The target is a phycobilisome protein from Cyanophyceae.

Target sequence: MNTLLDRYIREADGRYLTDSELGMLDTYVSTYSTRMQAYNILQEKSESFILEALKRLSQTDAQTVRQHKDKCIRDMVYVMRAIAVAVLRDDEQAFRDELLLWLQNILSALHKEKQSSRAYQLLQNVVSEEMPGESAKLVNYYLGEFIAALTSGLS

Starting binder sequence: MTEEEELQEEAERLEESFDPPEVVEHLRRMLARMRRSNGGSPEIIRVFRRLLGKFIRFIEEMEQQ

Predicted structure:
């Protein structure tokens, strides 16, 4: 559940809702079908998307993929599950908060931002090819946020 | 029966016979009514919050699977 939206629902008891609050609620409700479709596709197919992205990465960075394949899969599965939940809940802020904490722990241990960024960019391409357009846009928005955080570090 | 009374009765039915596509459509109808009435009456807001709350719990249960 979107944290700001949840607050508006709790705080609106006994008062009129503003146009802004009504607009946010309408967006949340009207986008449900697309968000559920994206969630369901990722629950079913996210690992296959990851494997295809890694297959493409191995065409230019075969040694890196060979050395780290199992870890890359585990990390990417975690990220895609976090994205699926964020899409379903329509809660970008919770995604950023959880993601930044996770990245801080991972980056301090690994220092592999450049190669990870390319893997996730290839994953965006696979998502664009394999998912319905509206669902793909939602997923790729969050992947873009993750890539941006990964390449900038945790400033 | 007023429009708000009709919206309230249907929301109560949907709480009992919960069907997500119908709930989504009805939540949108209630929002449209509240926009026309400058935020809605306290009664329609209360009924809206109850149905929306049930929908949110449904979403939370889905994500835990």
């Amino acid at each position: 559940m979107n944290t700001l939206l949840d607050r508006y629902i709790r705080e609106a008891d006994g008062r009129y809702l503003t146009d802004s609050e009504l607009g946010m609620l309408d967006t949340y409700v009207s986008t449900y079908s697309t968000r559920m479709q994206a969630y369901n596709i990722l629950q079913e197919k996210s690992e296959s998307f990851i494997l295809e992205a890694l297959k493409r990465l191995s065409q230019t960075d075969a040694q890196t993929v060979r050395q780290h394949k199992d870890k890359c899969i585990r990390d990417m599965v975690y990220v895609m599950r976090a994205i699926a939940v964020a899409v379903l809940r329509d809660d970008e802020q919770a995604f950023r908060d959880e993601l930044l904490l996770w990245l801080q722990n991972i980056l301090s241990a690994l220092h592999k931002e450049k190669q990870s960024s390319r893997a996730y960019q290839l994953l965006q391409n696979v998502v664009s090819e394999e998912m319905p357009g509206e669902s793909a846009k939602l997923v790729n928005y969050y992947l873009g946020e993750f890539i941006a955080a990964l390449t900038s570090g945790l400033s | 029966m007023t429009e708000e009374e009709e919206l309230q009765e249907e929301a109560e039915r949907l709480e009992e016979s919960f069907d997500p596509p119908e709930v989504v459509e009805h939540l949108r109808r209630m929002l449209a009514r509240m926009r026309r009435s400058n935020g809605g009456s306290p009664e329609i807001i209360r009924v809206f919050r109850r149905l929306l709350g049930k929908f949110i719990r449904f979403i939370e249960e889905m994500e835990q699977q």

Every structure and every gain or loss described here comes from computation, not from a laboratory measurement.

## Variant 1: R35H and F48V

Substituting R35H and F48V in the starting binder, our first template, is predicted to weaken binding. In the template, R35 on helix 2 lies against target L22, and F48 on helix 3 against target L25. The variant cannot be placed reliably. Both new side chains are shorter and may fall short of these leucines.

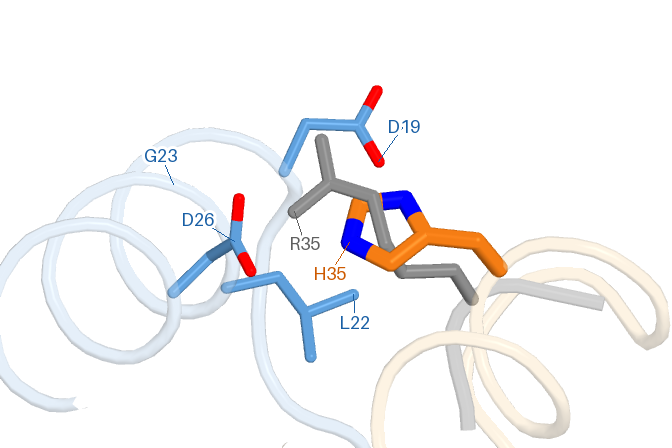
R35H near target D19, L22, G23 and D26, with the old side chain gray, the new one orange and target residues blue. These views use one predicted model apiece and draw its polar contacts as dashes; the text counts only contacts that most of the models share.

## Variant 2: L27Y and G39I

L27Y with G39I gives a large predicted loss and no dependable binding geometry. Binder L27, on helix 2, originally contacts target V29, while loop residue G39 grazes target Y16, L17 and L22. Tyrosine may fit poorly in the leucine's place, or isoleucine may restrict a loop that glycine leaves flexible.

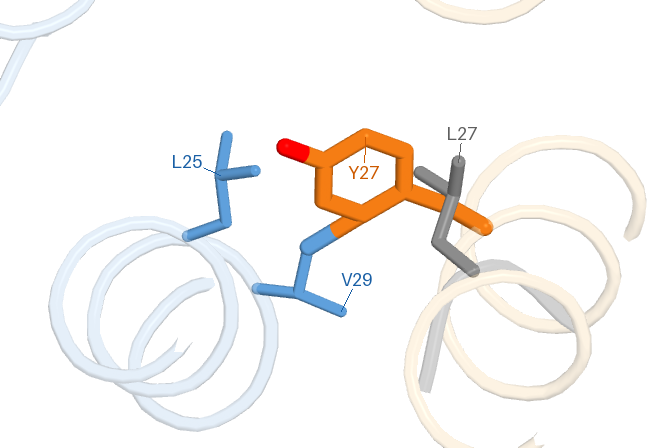
L27Y beside target L25 and V29.

## Variant 3: R35L and L52W

Predicted binding is essentially unchanged by R35L and L52W. Binder L35 keeps the contact with target L22, as expected if arginine makes it through its hydrocarbon stem. On helix 3, W52 retains the leucine's contact with target I9 and also reaches L25 and Y28. There is apparently room for a large ring, but more contact need not mean a better design.

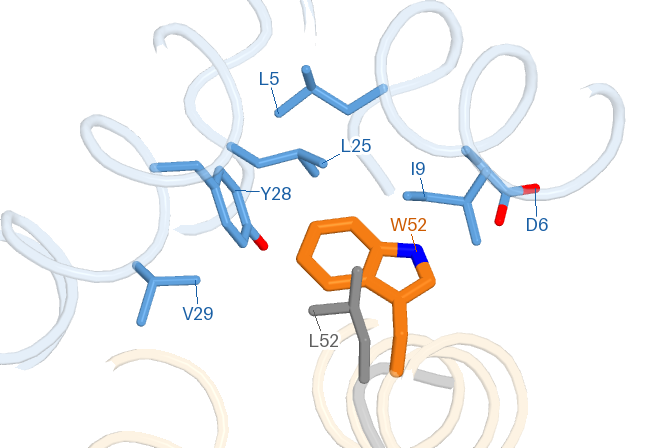
L52W among target L5, D6, I9, L25, Y28 and V29.

## Variant 4: V24L and F58L

V24L and F58L leave the prediction about level. Binder L24, on helix 2, meets target V29 and Y32 just as valine does, while L58 on helix 3 gives up a faint contact with target Y32 and M36. Elsewhere, the binder gains contacts with target L17 and loses some around D26, V29 and S30, changes that may offset each other.

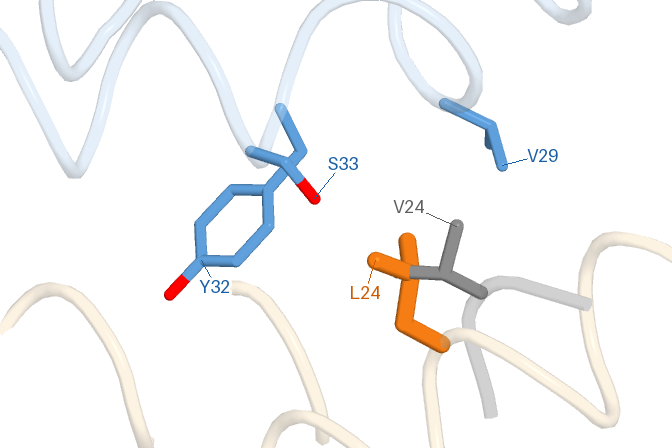
V24L next to target V29, Y32 and S33.

## Variant 5: L27K and I59W

Together, L27K and I59W are predicted to weaken binding sharply, leaving the binder's position uncertain. Lysine brings a charge to a site that faces nonpolar target V29. Tryptophan is much bulkier than binder I59, which sits on helix 3 against target Y32 and L88. Either mismatch could account for the loss.

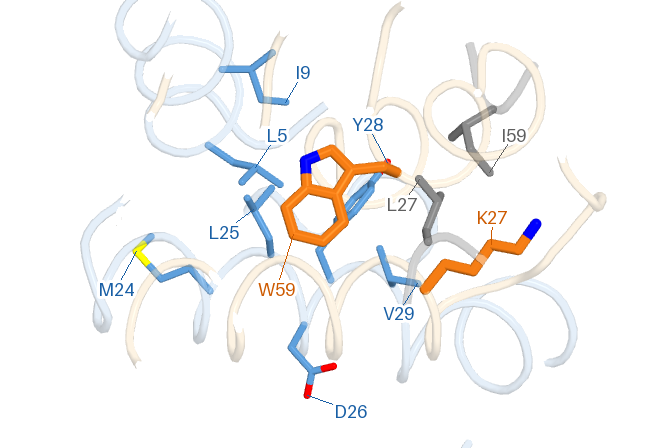
I59W and L27K, with the variant laid onto the template's pose, near target residues including L25, Y28 and V29.

## Variant 6: S37E and I59L

The pair S37E and I59L has little predicted effect. Binder position 37, on helix 2, makes no lasting target contact as serine or glutamate. L59 keeps target Y32 but loses L88, so a similarly sized hydrophobic residue seems acceptable here.

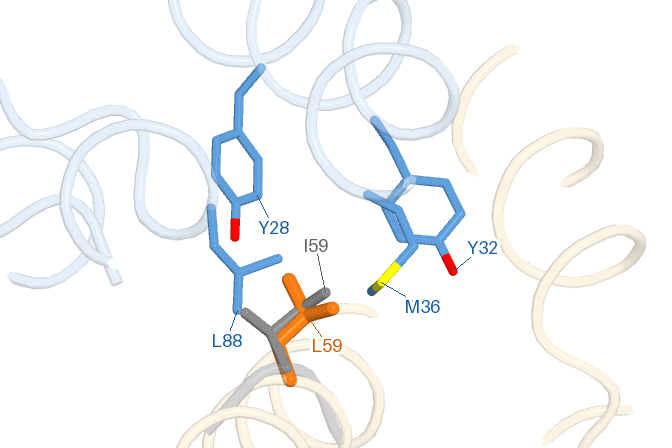
I59L with target Y28, Y32, M36 and L88.

## Variant 7: G39M and E60H

G39M with E60H is neutral in the prediction. In the binder's loop, M39 forms no persistent contact to replace glycine's slight ones. On helix 3, H60 rests against target M1, which glutamate only brushes. Neither position appears to contribute much.

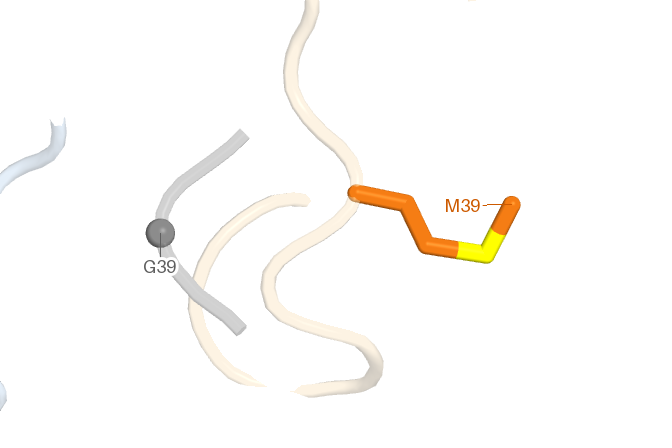
G39M, with the old binder laid onto the new pose and no target residue close enough to draw.

## Variant 8: L31Q and F55D

A large predicted loss follows L31Q and F55D, and no trustworthy complex emerges. In the template, L31 on helix 2 contacts target L25, D26 and V29, and F55 on helix 3 meets target Y28 and Y32. Both substitutions put polar groups against largely hydrophobic surfaces, where giving up their bound water is probably costly.

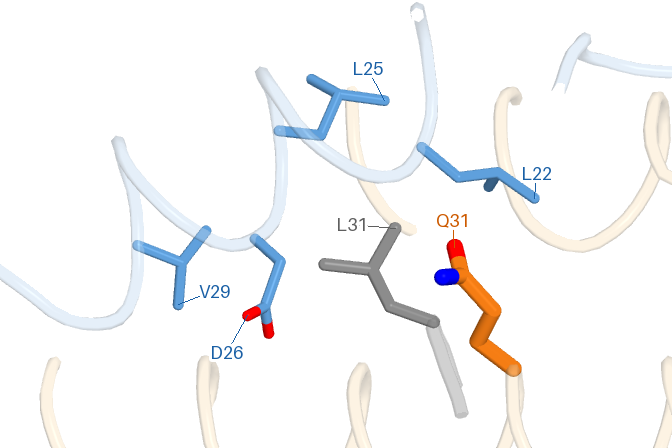
L31Q, with the variant laid onto the template's pose, near target L22, L25, D26 and V29.

## Variant 9: L27P and M34L

L27P and M34L are predicted to weaken binding greatly. The original residues contact target V29 and L22 respectively, but the variant has no well-defined placement. M34L is chemically mild, so proline is the likelier cause: it lacks the backbone NH needed for hydrogen bonding within the binder's helix 2.

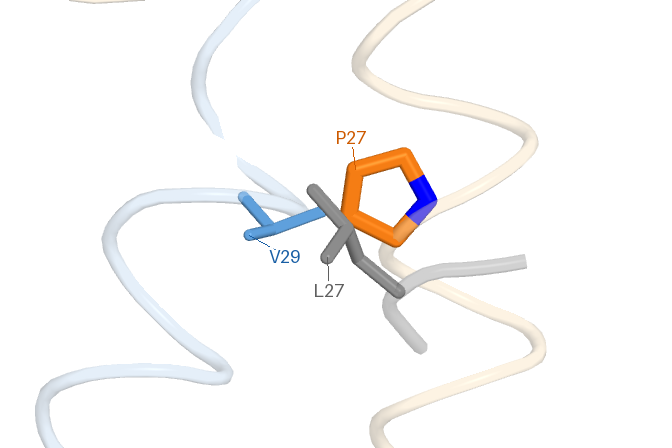
L27P beside target V29.

## Variant 10: L27N and L31I

With L27N and L31I, the predicted loss is again large and the binding geometry unresolved. Isoleucine preserves the hydrophobic character of binder position 31, whereas asparagine is polar and a poor helix former next to target V29. Every replacement of binder L27 so far accompanies a large loss, which suggests that this leucine matters, though it never changes alone.

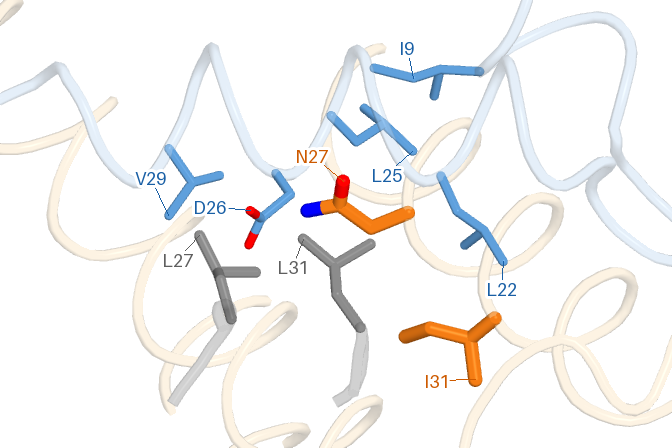
L31I and L27N, with the variant laid onto the template's pose, near target I9, L22, L25, D26 and V29.

## Variant 11: R35W and F55Y

Introducing R35W and F55Y is predicted to weaken binding, and the new contacts cannot be read with confidence. A rigid tryptophan may fit against target L22 less easily than flexible arginine. Tyrosine adds a hydroxyl to the binder ring that meets target Y28 and Y32, where it may lack room or a hydrogen-bonding partner.

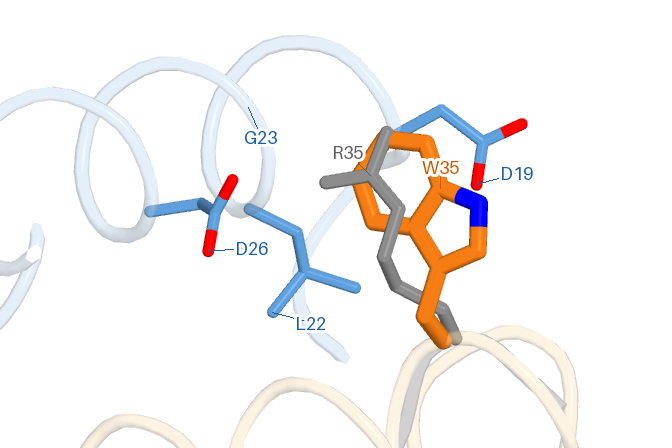
R35W near target D19, L22, G23 and D26.

## Variant 12: I45Y and Q64N

I45Y with Q64N is predicted to strengthen binding, and this variant becomes the template. On helix 3, binder I45 contacts only target Y16, while the longer Y45 reaches both Y16 and L17 in that target loop. Binder R35 also gains a salt bridge to target D19. Position 64 stays clear of the target, making tyrosine the more plausible contributor, although it is not tested alone.

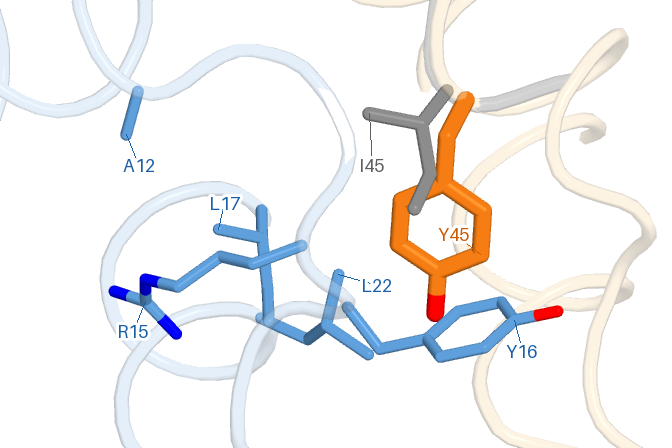
I45Y with target A12, R15, Y16, L17 and L22.

## Variant 13: M34V and I59L

M34V and I59L bring a predicted gain, and both join the template. Binder V34 keeps the contact with target L22, while L59 retains L88 and trades Y32 for M1 and Y28.

Neighbors adjust too. Binder Y45 now hydrogen-bonds to the backbone of target L17, and R35 takes over the salt bridge to target D26 from binder R28. Since I59L belongs to a neutral pair in variant 6, the gain may depend on V34 or on the changed template.

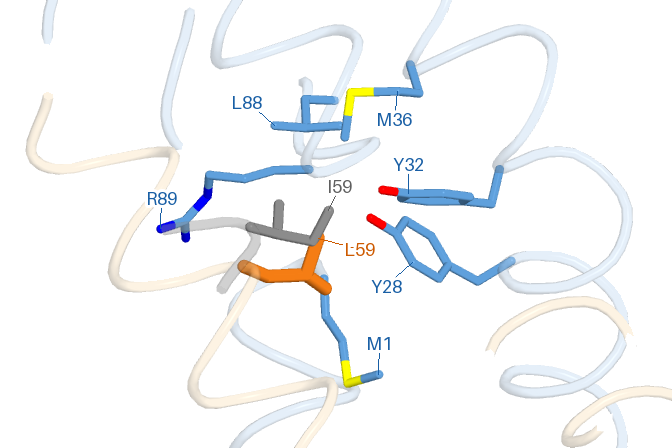
I59L among target M1, Y28, Y32, M36, L88 and R89.

## Variant 14: R35M and R49S

The combination of R35M and R49S is predicted to weaken binding substantially. Binder M35 still touches target L22 and D26 but cannot form salt bridges to D19 and D26. On helix 3, S49 loses arginine's hydrogen bond to the backbone of target I9, presumably because it is too short. With both arginines gone, the loss cannot be assigned to either.

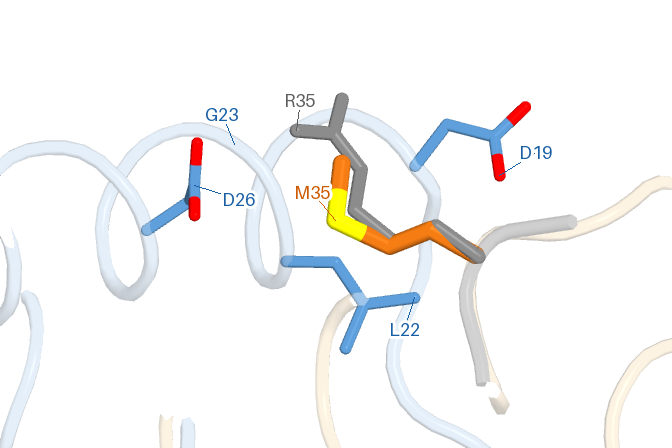
R35M near target D19, L22, G23 and D26.

## Variant 15: R28A and R35Q

R28A and R35Q make little difference to predicted binding. On helix 2, A28 only skims target V29, and Q35 keeps target L22 without either salt bridge. New contacts from binder L59 to target Y32 and binder E63 to target R81 may compensate. The salt bridges of R35 thus seem dispensable, which points toward R49S as the main problem in variant 14.

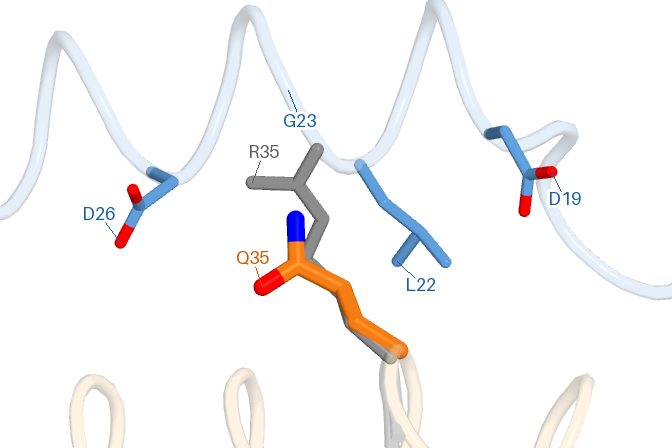
R35Q near target D19, L22, G23 and D26.

## Variant 16: V24M and F55Y

V24M plus F55Y produces a large predicted loss. Binder M24 preserves the contacts with target V29 and Y32, but Y55 keeps only Y32 and loses Y28. Both variants containing F55Y fare worse than their templates, suggesting that the hydroxyl disturbs the fit between these aromatic rings. Methionine's extra bulk could also contribute.

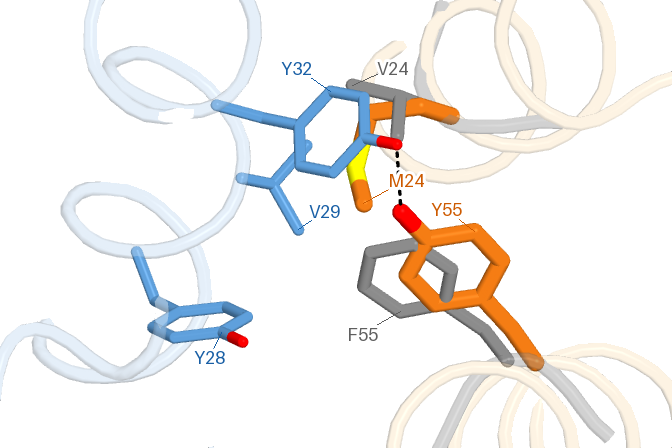
V24M and F55Y against target Y28, V29 and Y32.

## Variant 17: Y45E and F48W

Y45E and F48W are predicted to weaken binding severely, with no credible placement on the target. Glutamate removes the binder ring that lies against target Y16 and the hydroxyl available to L17's backbone. Tryptophan may overfill the space that binder F48 occupies against target L22 and L25.

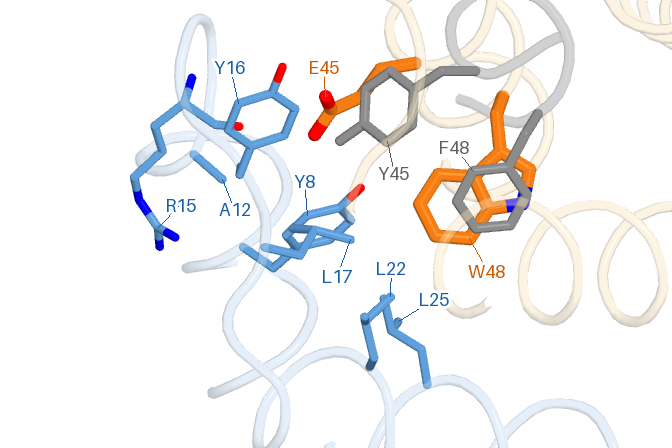
F48W and Y45E near target residues including Y16, L17, L22 and L25.

## Variant 18: L31I and E63A

L31I with E63A yields a predicted gain and becomes the template. Binder I31 holds target L22, L25 and D26 but releases V29. Near the end of helix 3, A63 gives up the salt bridge to target R89 and only lightly touches that region.

Elsewhere, binder R28 gains a hydrogen bond to target S30 and binder F48 reaches target L17, while binder R35 loses its salt bridge to target D26. The pair may let the helices settle better, though the contacts do not clearly explain the gain. Isoleucine's acceptance here also casts further suspicion on L27N in variant 10.

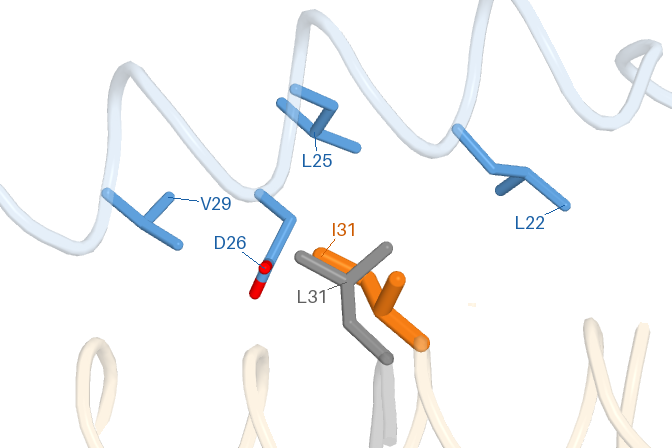
L31I with target L22, L25, D26 and V29.

## The resulting design

Variant 18 is the best design overall. It carries L31I, M34V, I45Y, I59L, E63A and Q64N, has a confidently modelled interface, and is predicted to bind far better than the starting binder.

Final binder sequence: MTEEEELQEEAERLEESFDPPEVVEHLRRMIARVRRSNGGSPEIYRVFRRLLGKFIRFLEEMANQ

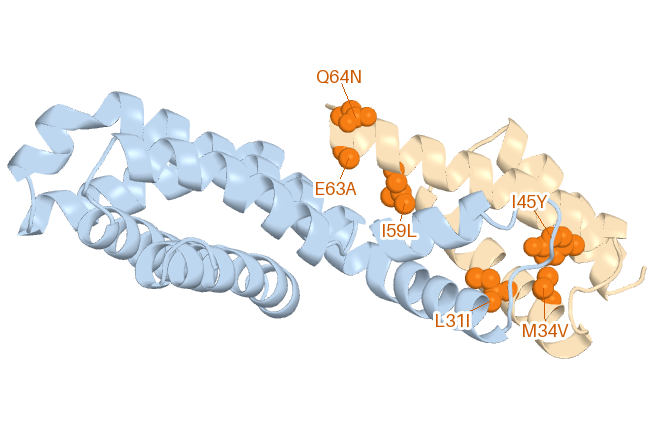
The whole final complex, with the target pale blue, the binder pale orange and side chains that differ from the start as orange spheres.

## What the target wants

The predictions favor a largely hydrophobic face built from binder helices 2 and 3. Aliphatic residues at binder positions 24, 31, 34, 52 and 59 cover target I9, L22, L25, Y28, V29, Y32 and L88. Phenylalanine is favored at binder position 48, against target L17, L22 and L25, and at 55, against target Y28 and Y32. Leucine is the safest choice at binder position 27, even though its direct contact fades, perhaps because it supports the binder's own fold.

Among polar contacts, the predictions favor those to the target backbone, from binder Y45 to L17 and from binder R49 to I9. Salt bridges from binder positions 28, 35 and 63 appear more expendable.

Because substitutions come in pairs, the warnings are inferences. The predictions argue against polar or charged residues at binder positions 27, 31 and 55, proline in helix 2, and tyrosine at 27 or 55. They also disfavor valine at 48, tryptophan at 48 or 59, glutamate at 45, and a short side chain at 49.